# Tuning a nanobody against a bacterial CENP-V/GFA domain

A methionine stood on a loop of the target, a bacterial CENP-V/GFA domain-containing protein, with the nanobody's hydrophobic side chains gathered around it. Nothing here was measured: structures and binding outcomes alike were computational predictions.

Target sequence: MSDLEGGCACGSVRYKITQPPIAVGVCHCRQCQYSSGGGPNYVALAPRTAFELTKGYPKGFKSAGGSGSDVERVFCPECGTPLYSDPASMPFLAVKVGSLDDPSALSPAMHIWTAEAPPWHQMTPGLPAFPQGPPG

Starting nanobody: QVQLVESGGGLVQAGGSLRLSCAASGSISSIFGMGWYRQAPGKQRDFLAVIASGGNTFYADSVKGRFTISRDNAKNTAYLQMNSLKVEDTAVYYCAAFDLSGDFDDYWGQGTQVTVSS

Computed backbone of the complex, before any changes:
């Protein structure tokens, strides 16, 4: 796979992803609704060693996740574009697909946490949808 | 609440093999991925391998080619097959599970000791 490139709407922050994401999906949980302003999150899980900032300095908001581990939610301070979440205990970053230069370069494979979706969140026809996580 | 129980640790000679198991129970329907980490005395915990529920895997460079992660979905169990073990692989090995909601919940086992003797 060639590198994926992305960044914020204003161009102040840029990044690249140099290895295939571990997973691409749509998360409907309440936290994702807050972070997306009402929609689900469209997320690509990039290995940490595959993610590289190439321009600018994004800002992070650090908080505790549901189990108490640190999560940093990273965005462009100049234009507000959300870029990725950085859960400190995990081996990947959760990159927001909407911040890629070409979001259609990736396709979500599933919907998760649909039990928390309001009735007006639409699920993609033909994709598996799970009330919580996908079955193991 | 997810509970993880590791097994399969022990003493092994260098060059040998071990297979670690991690059984998940509790609210497991929320679990997206399972992984293995290790921590040697005085060192930070190191990532080794992760397997997503769809079967995709990712390995740390230090163990590529020697360690294999796998998952038995019917038993909700992840495995780490460790081959060609070296003395420097001596550590406590931890299983982790991740639910990957926007809360990014993580769950950890108690750890199992692996000791590789020369």
């Amino acid at each position: 796979m060639s590198d994926l490139e992305g960044g914020c709407a204003c161009g102040s922050v840029r990044y690249k992803i140099t290895q295939p994401p571990i997973a691409v999906g749509v998360c409907h949980c309440r936290q994702c609704q807050y972070s997306s302003g009402g929609g689900p999150n469209y997320v690509a899980l990039a290995p940490r060693t595959a993610f590289e900032l190439t321009k600018g300095y994004p800002k992070g908001f650090k908080s505790a996740g549901g189990s108490g581990s640190d999560v940093e939610r990273v965005f462009c301070p100049e234009c507000g574009t959300p870029l990725y979440s950085d859960p400190a205990s995990m081996p990947f970053l959760a990159v927001k697909v909407g911040s890629l230069d070409d979001p259609s370069a990736l396709s979500p494979a599933m919907h998760i946490w649909t039990a928390e979706a309001p009735p007006w969140h639409q699920m993609t026809p033909g994709l598996p949808a799970f009330p919580q996580g996908p079955p193991g | 609440q997810v509970q993880l129980v590791e097994s399969g640790g022990g003493l092994v000679q260098a060059g040998g093999s071990l297979r670690l198991s991690c059984a998940a129970s509790g609210s497991i329907s929320s679990i997206f991925g399972m992984g293995w980490y290790r921590q040697a005395p005085g060192k930070q915990r190191d990532f080794l391998a992760v397997i997503a529920s769809g079967g995709n895997t990712f390995y740390a460079d230090s163990v590529k080619g020697r360690f294999t992660i796998s998952r038995d979905n019917a038993k909700n169990t992840a495995y780490l097959q460790m081959n060609s073990l070296k003395v420097e692989d001596t550590a406590v090995y931890y299983c982790a599970a991740f639910d990957l909601s926007g809360d990014f919940d993580d769950y950890w086992g108690q750890g199992t000791q692996v000791t590789v003797s020369s």

Numbering ran sequentially along each chain, not by an antibody scheme. At the start, Phe98, Leu100 and Phe104 of the binder's third binding loop, CDR3, surrounded that methionine, target Met90. CDR1 lay against the target's C-terminal tail, and CDR2 reached target Ile22 and Pro47. A script chose each set of binder mutations and applied it to the incumbent, the best design so far.

## Design 1

As a result of S29R, F98K, L100F and D106E, predicted affinity fell sharply. No reliable pose emerged. Lysine may have been a poor substitute for binder Phe98 against the nonpolar target Met90 and Pro91.

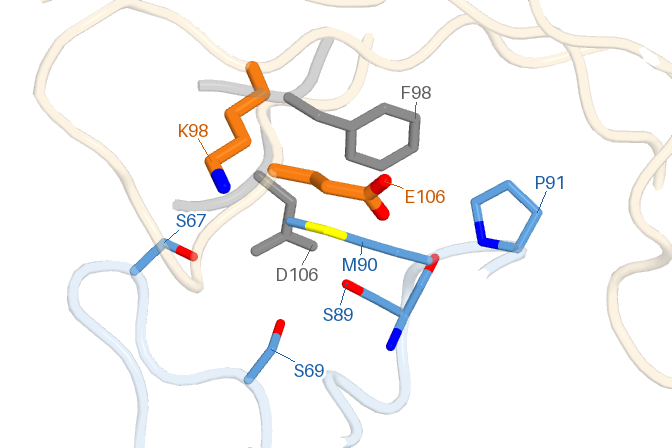
D106E and F98K are overlaid on the earlier pose near target Ser67, Ser89 and Met90, with old side chains gray, new ones orange and target residues blue. Each close-up shows one of several predicted models, with close polar atoms joined by dashes; the discussion ignores those that don't recur across predictions.

## Design 2

S29N, V50I, S53A and F98Y were computed against the incumbent and came out negative for binding. Binder position 29 lost its hydrogen bond to target Gln132, position 98 left target Pro91, and the framework released target Gly136. Any of these could have contributed.

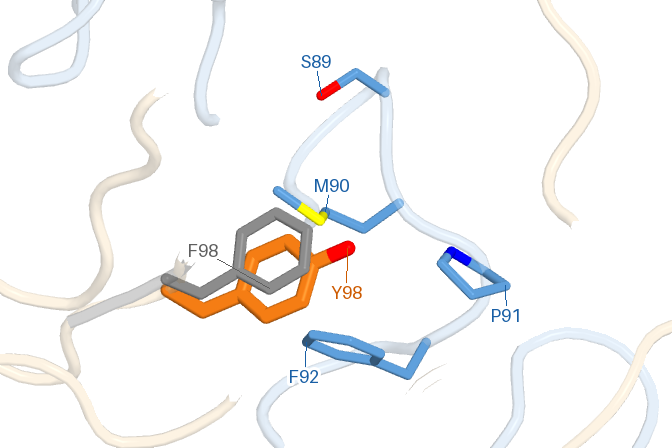
F98Y is shown with target Met90, Pro91 and Phe92.

## Design 3

Binding was modelled for the L100Y and G102L variant, and the result was a large loss. The binder could not be placed with confidence, possibly because the added bulk crowded CDR3.

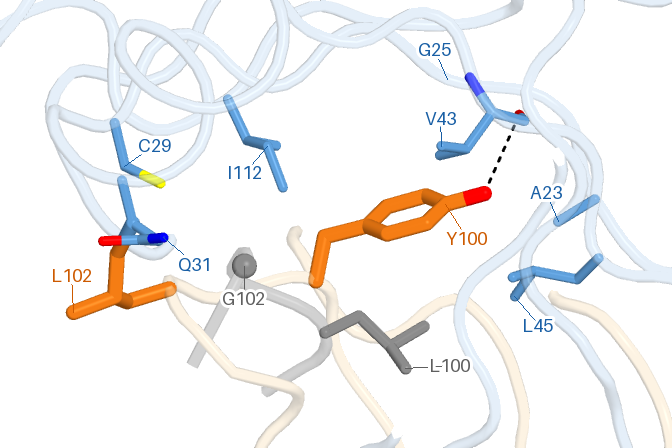
L100Y and G102L are shown with target Cys29, Leu45 and Ile112.

## Design 4

As a result of G33I, S53W, D103N and D106A, predicted affinity rose, and this design became the incumbent. In CDR1, Ile33 reached target Leu45 and Phe92, where glycine had made no steady contact. In CDR2, Trp53 met target Phe130. The added nonpolar packing may have outweighed the loss of binder Asp106's hydrogen bonds to target Ser67, Ser69 and Ser89.

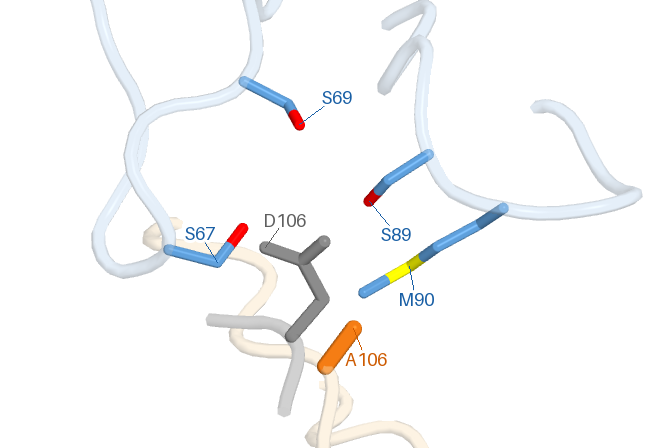
D106A is shown with target Ser67, Ser69 and Ser89.

## Design 5

S30G, D99E, F104Y and D105R were computed against the incumbent and came out positive for binding, so all were carried forward. Binder Tyr104 kept phenylalanine's place among target Val71, Ser85, Pro87, Met90 and Ala94, and added a backbone hydrogen bond with target Gly66. Binder Arg105 also bonded to that glycine, and the backbone of binder Leu100 to target Trp113. CDR3 seemed better anchored, though no single mutation could be credited.

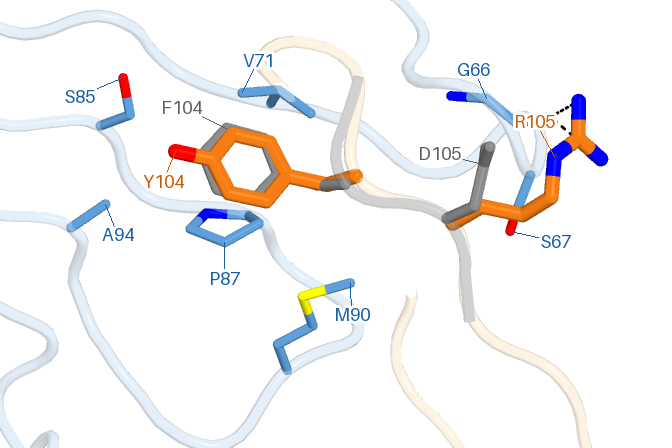
F104Y and D105R are shown with target Gly66, Val71 and Met90.

## Design 6

Binding was modelled for I33Q, F98L, L100I and Y104S, and the result was far below the incumbent. No dependable pose was found. Each replaced residue had touched target Met90 or Phe92, which suggested a weakened hydrophobic core.

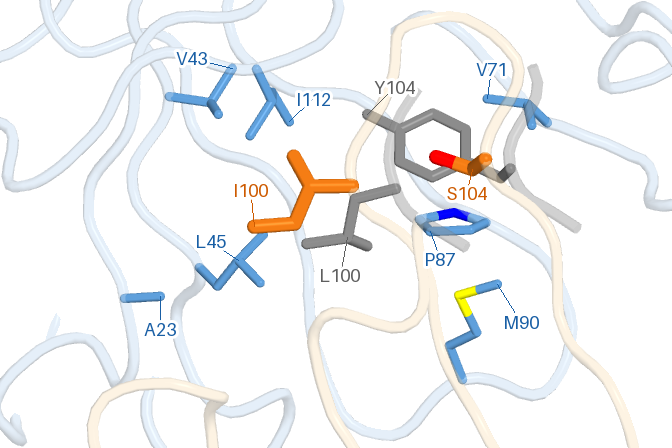
Y104S and L100I are shown with target Leu45, Val71 and Met90.

## Design 7

With F32R, F58Y, N103D and A106P, much predicted affinity was lost. Binder Phe32 had rested against target Ala23, Met110 and Pro134, a nonpolar patch probably unsuited to a charge, and arginine only grazed the tail. Proline, which has no amide hydrogen, lost binder position 106's backbone bond to target Ser67.

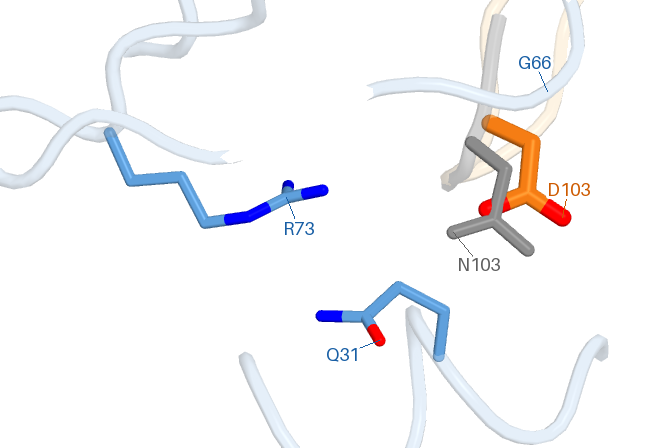
N103D is shown with target Gln31, Gly66 and Arg73.

## Design 8

N56F, F58Q, Y104I and R105Q were computed to be strongly negative for binding. Binder Ile104 kept target Pro87 and Met90 but no longer reached target Val71, Ser85 or Ala94, so the shorter, branched side chain apparently underfilled this pocket. Binder Gln58 exchanged contact with target Pro47 for a hydrogen bond to target Thr49.

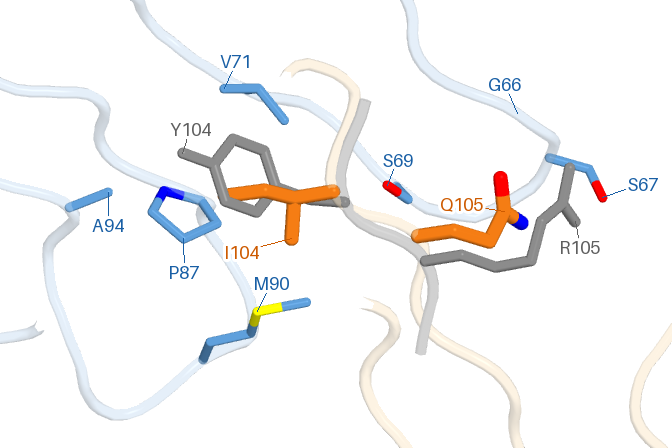
Y104I and R105Q are shown with target Gly66, Pro87 and Met90.

## Design 9

Binding was modelled for F32M and S101I, and the result was a large loss. Binder Ile101 added contact with target Cys27 and Ile112, but its neighbors Glu99 and Leu100 lost their hold on target Trp113, and binder Met32 missed target Ala23. The extra packing may have displaced the loop.

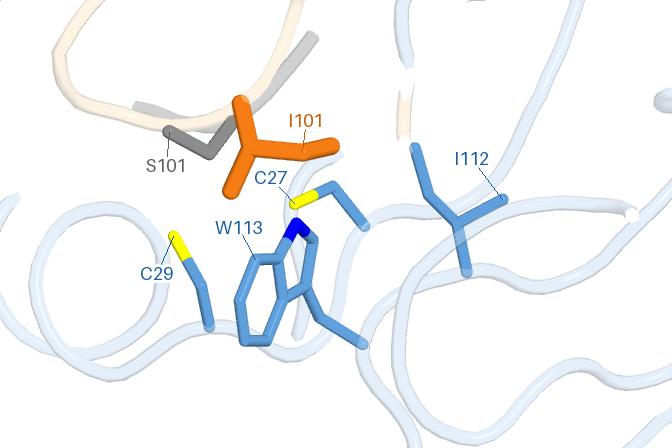
S101I is shown with target Cys27, Cys29, Ile112 and Trp113.

## Design 10

As a result of G102Q and N103Q, predicted affinity declined. Binder Gln102 lay against target Cys29 and Gln31 but lacked glycine's backbone hydrogen bond to target Arg73. Glycine may have allowed a turn that larger residues adopt less easily.

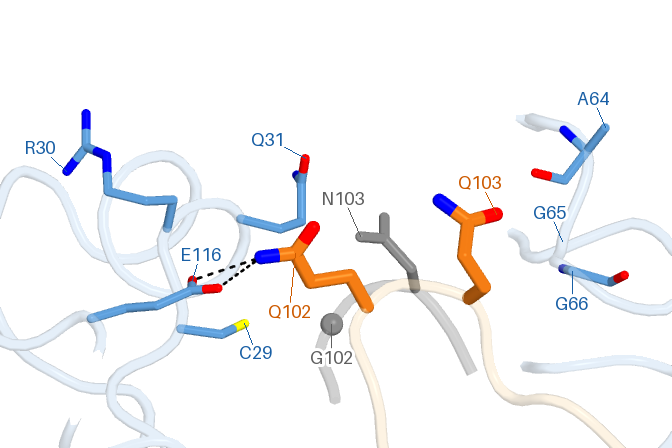
G102Q and N103Q are shown with target Cys29, Gln31 and Gly66.

## Design 11

S101M and Y104S were computed against the incumbent and came out heavily negative for binding. Binder Ser104 retained only target Met90, and binder Met101 merely brushed target Cys27 and Cys29. CDR3 also lost hydrogen bonds to target Gly66 and Arg73, suggesting that the whole loop had loosened.

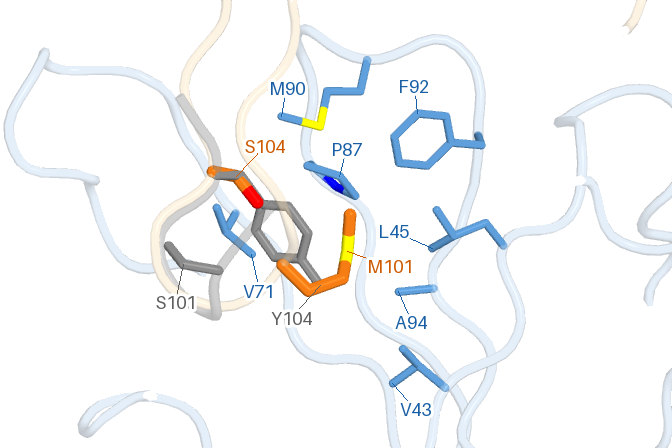
Y104S and S101M are shown with target Val71, Pro87 and Met90.

## Design 12

Binding was modelled for N56R, T57V, F58L and R105W, and the result was a loss. Binder positions 56 and 105 stayed against target Ile22 and Gly66, respectively, but no longer hydrogen-bonded to their backbones, a plausible cost. Binder position 57 made no steady contact before or after.

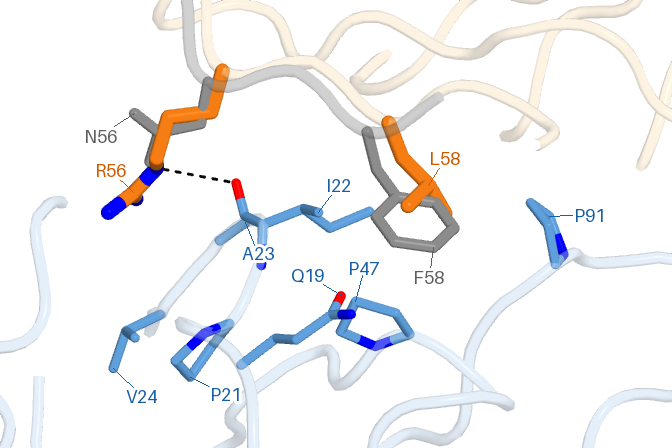
F58L and N56R are shown with target Ile22 and Pro47.

## Design 13

With G30T, F32I, W53I and L100R, predicted affinity dropped steeply. Binder Arg100 touched target Ile112, giving up leucine's packing with target Leu45 and Phe92 and its backbone bond to target Trp113. That greasy site probably disfavored a charge. Binder Ile32 also left phenylalanine's partners for target Ile112.

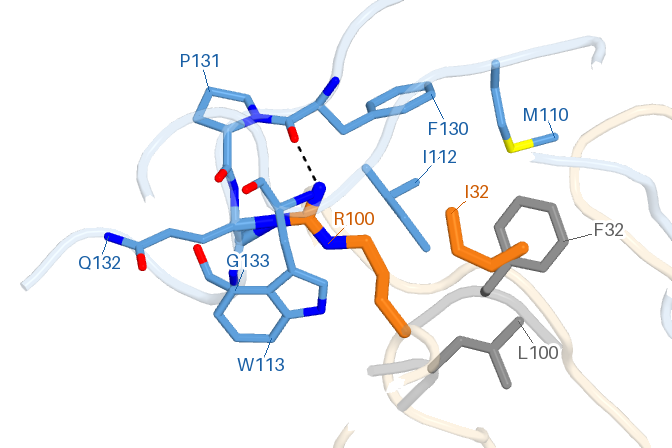
L100R and F32I are shown with target Met110, Ile112 and Trp113.

## Design 14

S101L and Y104S were computed to be strongly negative for binding. Binder Leu101 found no lasting contact where serine had fitted against target Cys29 and Trp113. Binder Ser104 made only a backbone bond to target Ser67, apparently leaving the tyrosine's pocket empty.

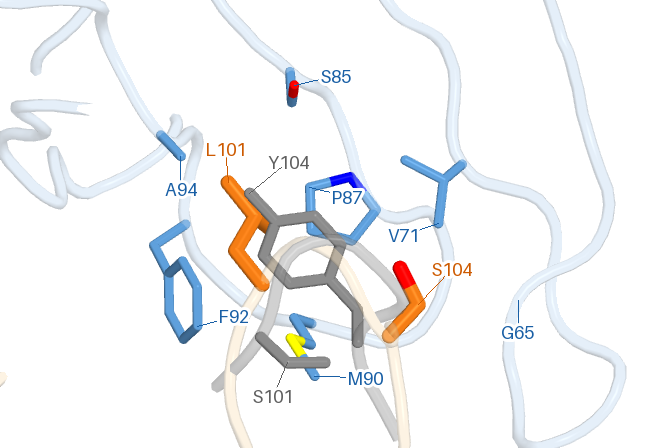
Y104S and S101L are shown with target Val71, Ser85 and Met90.

## Design 15

Binding was modelled for F32L and F58H, and the result was a gain that made this design the incumbent. Binder His58 kept target Pro47, added target Ile22 and hydrogen-bonded to target Gln19, so a polar ring seemed to suit this edge. Binder Leu32 traded target Ala23 and Met110 for Ile112 while holding target Pro134. The effects of the two mutations could not be separated.

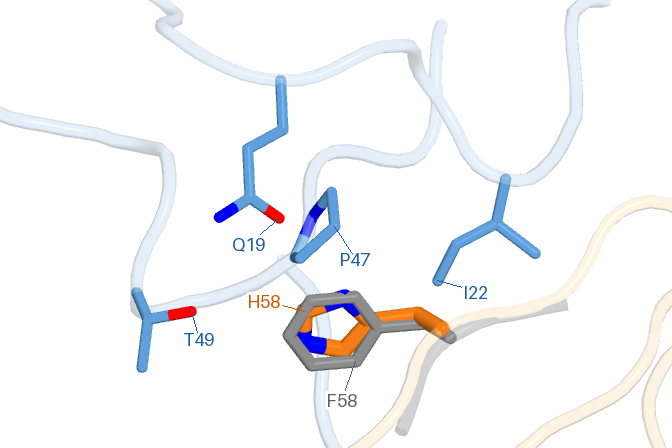
F58H is shown with target Gln19, Ile22 and Pro47.

## Design 16

As a result of L32P and Y104Q, much predicted affinity was lost. Binder Gln104 touched only target Pro87 and Met90 and lost the backbone bond with target Gly66, again suggesting an underfilled pocket. Binder Pro32 left target Pro134 and may have reshaped CDR1.

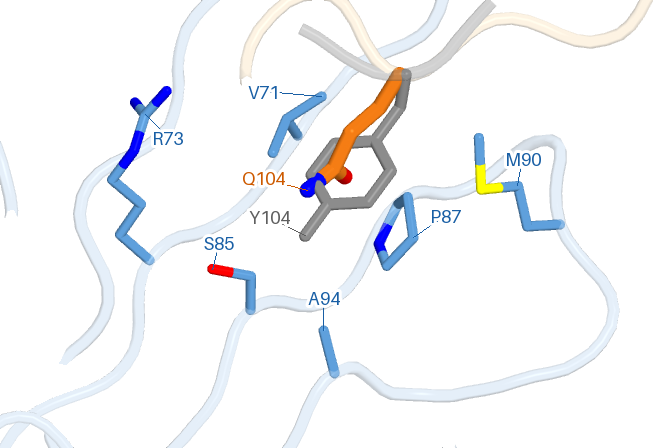
Y104Q is shown with target Val71, Pro87 and Met90.

## Design 17

F98V and Y104H were computed against the incumbent and came out sharply negative for binding. Binder Val98 lost target Pro91, while binder His104 lost target Ser85, Met90 and Ala94. Both smaller side chains probably left hydrophobic surface uncovered.

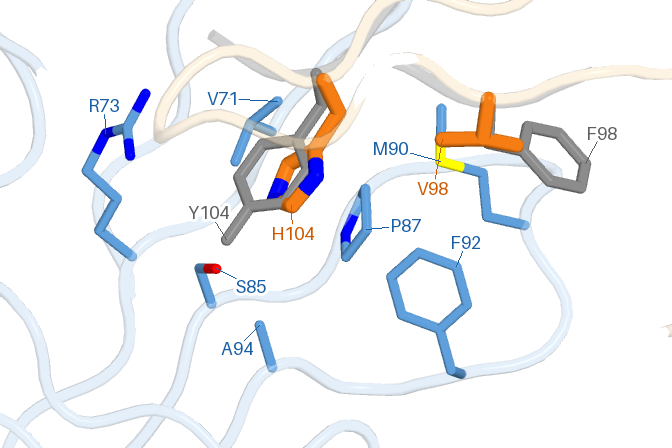
Y104H and F98V are shown with target Val71, Pro87 and Met90.

## Design 18

Binding was modelled for H58Y, F98W, R105D and A106S, and the result was a large loss. Binder Tyr58 bonded to target Thr49 instead of Gln19 and left target Ile22. CDR3 gained hydrogen bonds to target Ser67 and Ser89 but lost those to target Gly66 and Trp113, which may have mattered more.

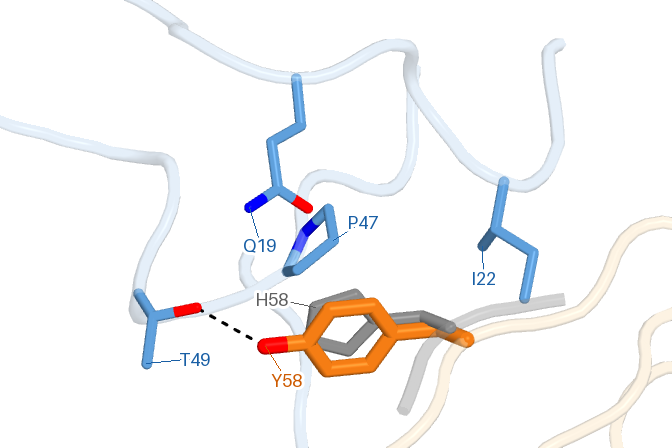
H58Y is shown with target Gln19, Ile22, Pro47 and Thr49.

## The final design

Design 15 was the best overall, with predicted binding far better than the start. It carried G33I, S53W, D103N and D106A from design 4, S30G, D99E, F104Y and D105R from design 5, and its own F32L and F58H. Its interface was modelled with confidence.

Final sequence: QVQLVESGGGLVQAGGSLRLSCAASGSISGILIMGWYRQAPGKQRDFLAVIAWGGNTHYADSVKGRFTISRDNAKNTAYLQMNSLKVEDTAVYYCAAFELSGNYRAYWGQGTQVTVSS

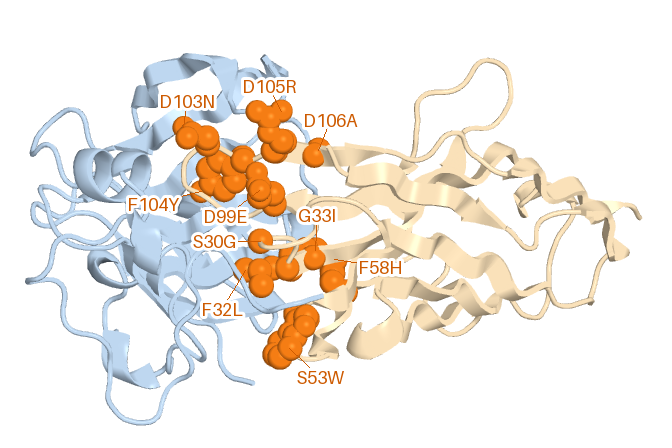
The final complex is shown with the target pale blue, the binder pale orange and the side chains that differ from the start as orange spheres.

## What this target wants

Mutations always came in groups, so preferences at single positions remained inferences. The predictions favored a large aromatic, tyrosine or phenylalanine, at binder position 104, filling the pocket between target Met90 and the neighboring strands. Binder Phe98 and Leu100 completed this core, and every design that replaced either fared worse. Small residues suited binder positions 101 and 102, in a loop held by backbone hydrogen bonds to target Gly66, Arg73 and Trp113.

Around the core, the predictions favored hydrophobic side chains at binder positions 32, 33 and 53, and hydrogen bonding from binder Asn56 and His58. Asparagine, arginine and alanine at binder positions 103, 105 and 106 accompanied gains over the original aspartates.

The predictions disfavored smaller side chains at binder position 104, bulk at 101 or 102, and charge at 32, 98 or 100. New contacts did not appear to pay when they came at the expense of the aromatic pocket or CDR3's backbone bonds to target Gly66, Arg73 and Trp113.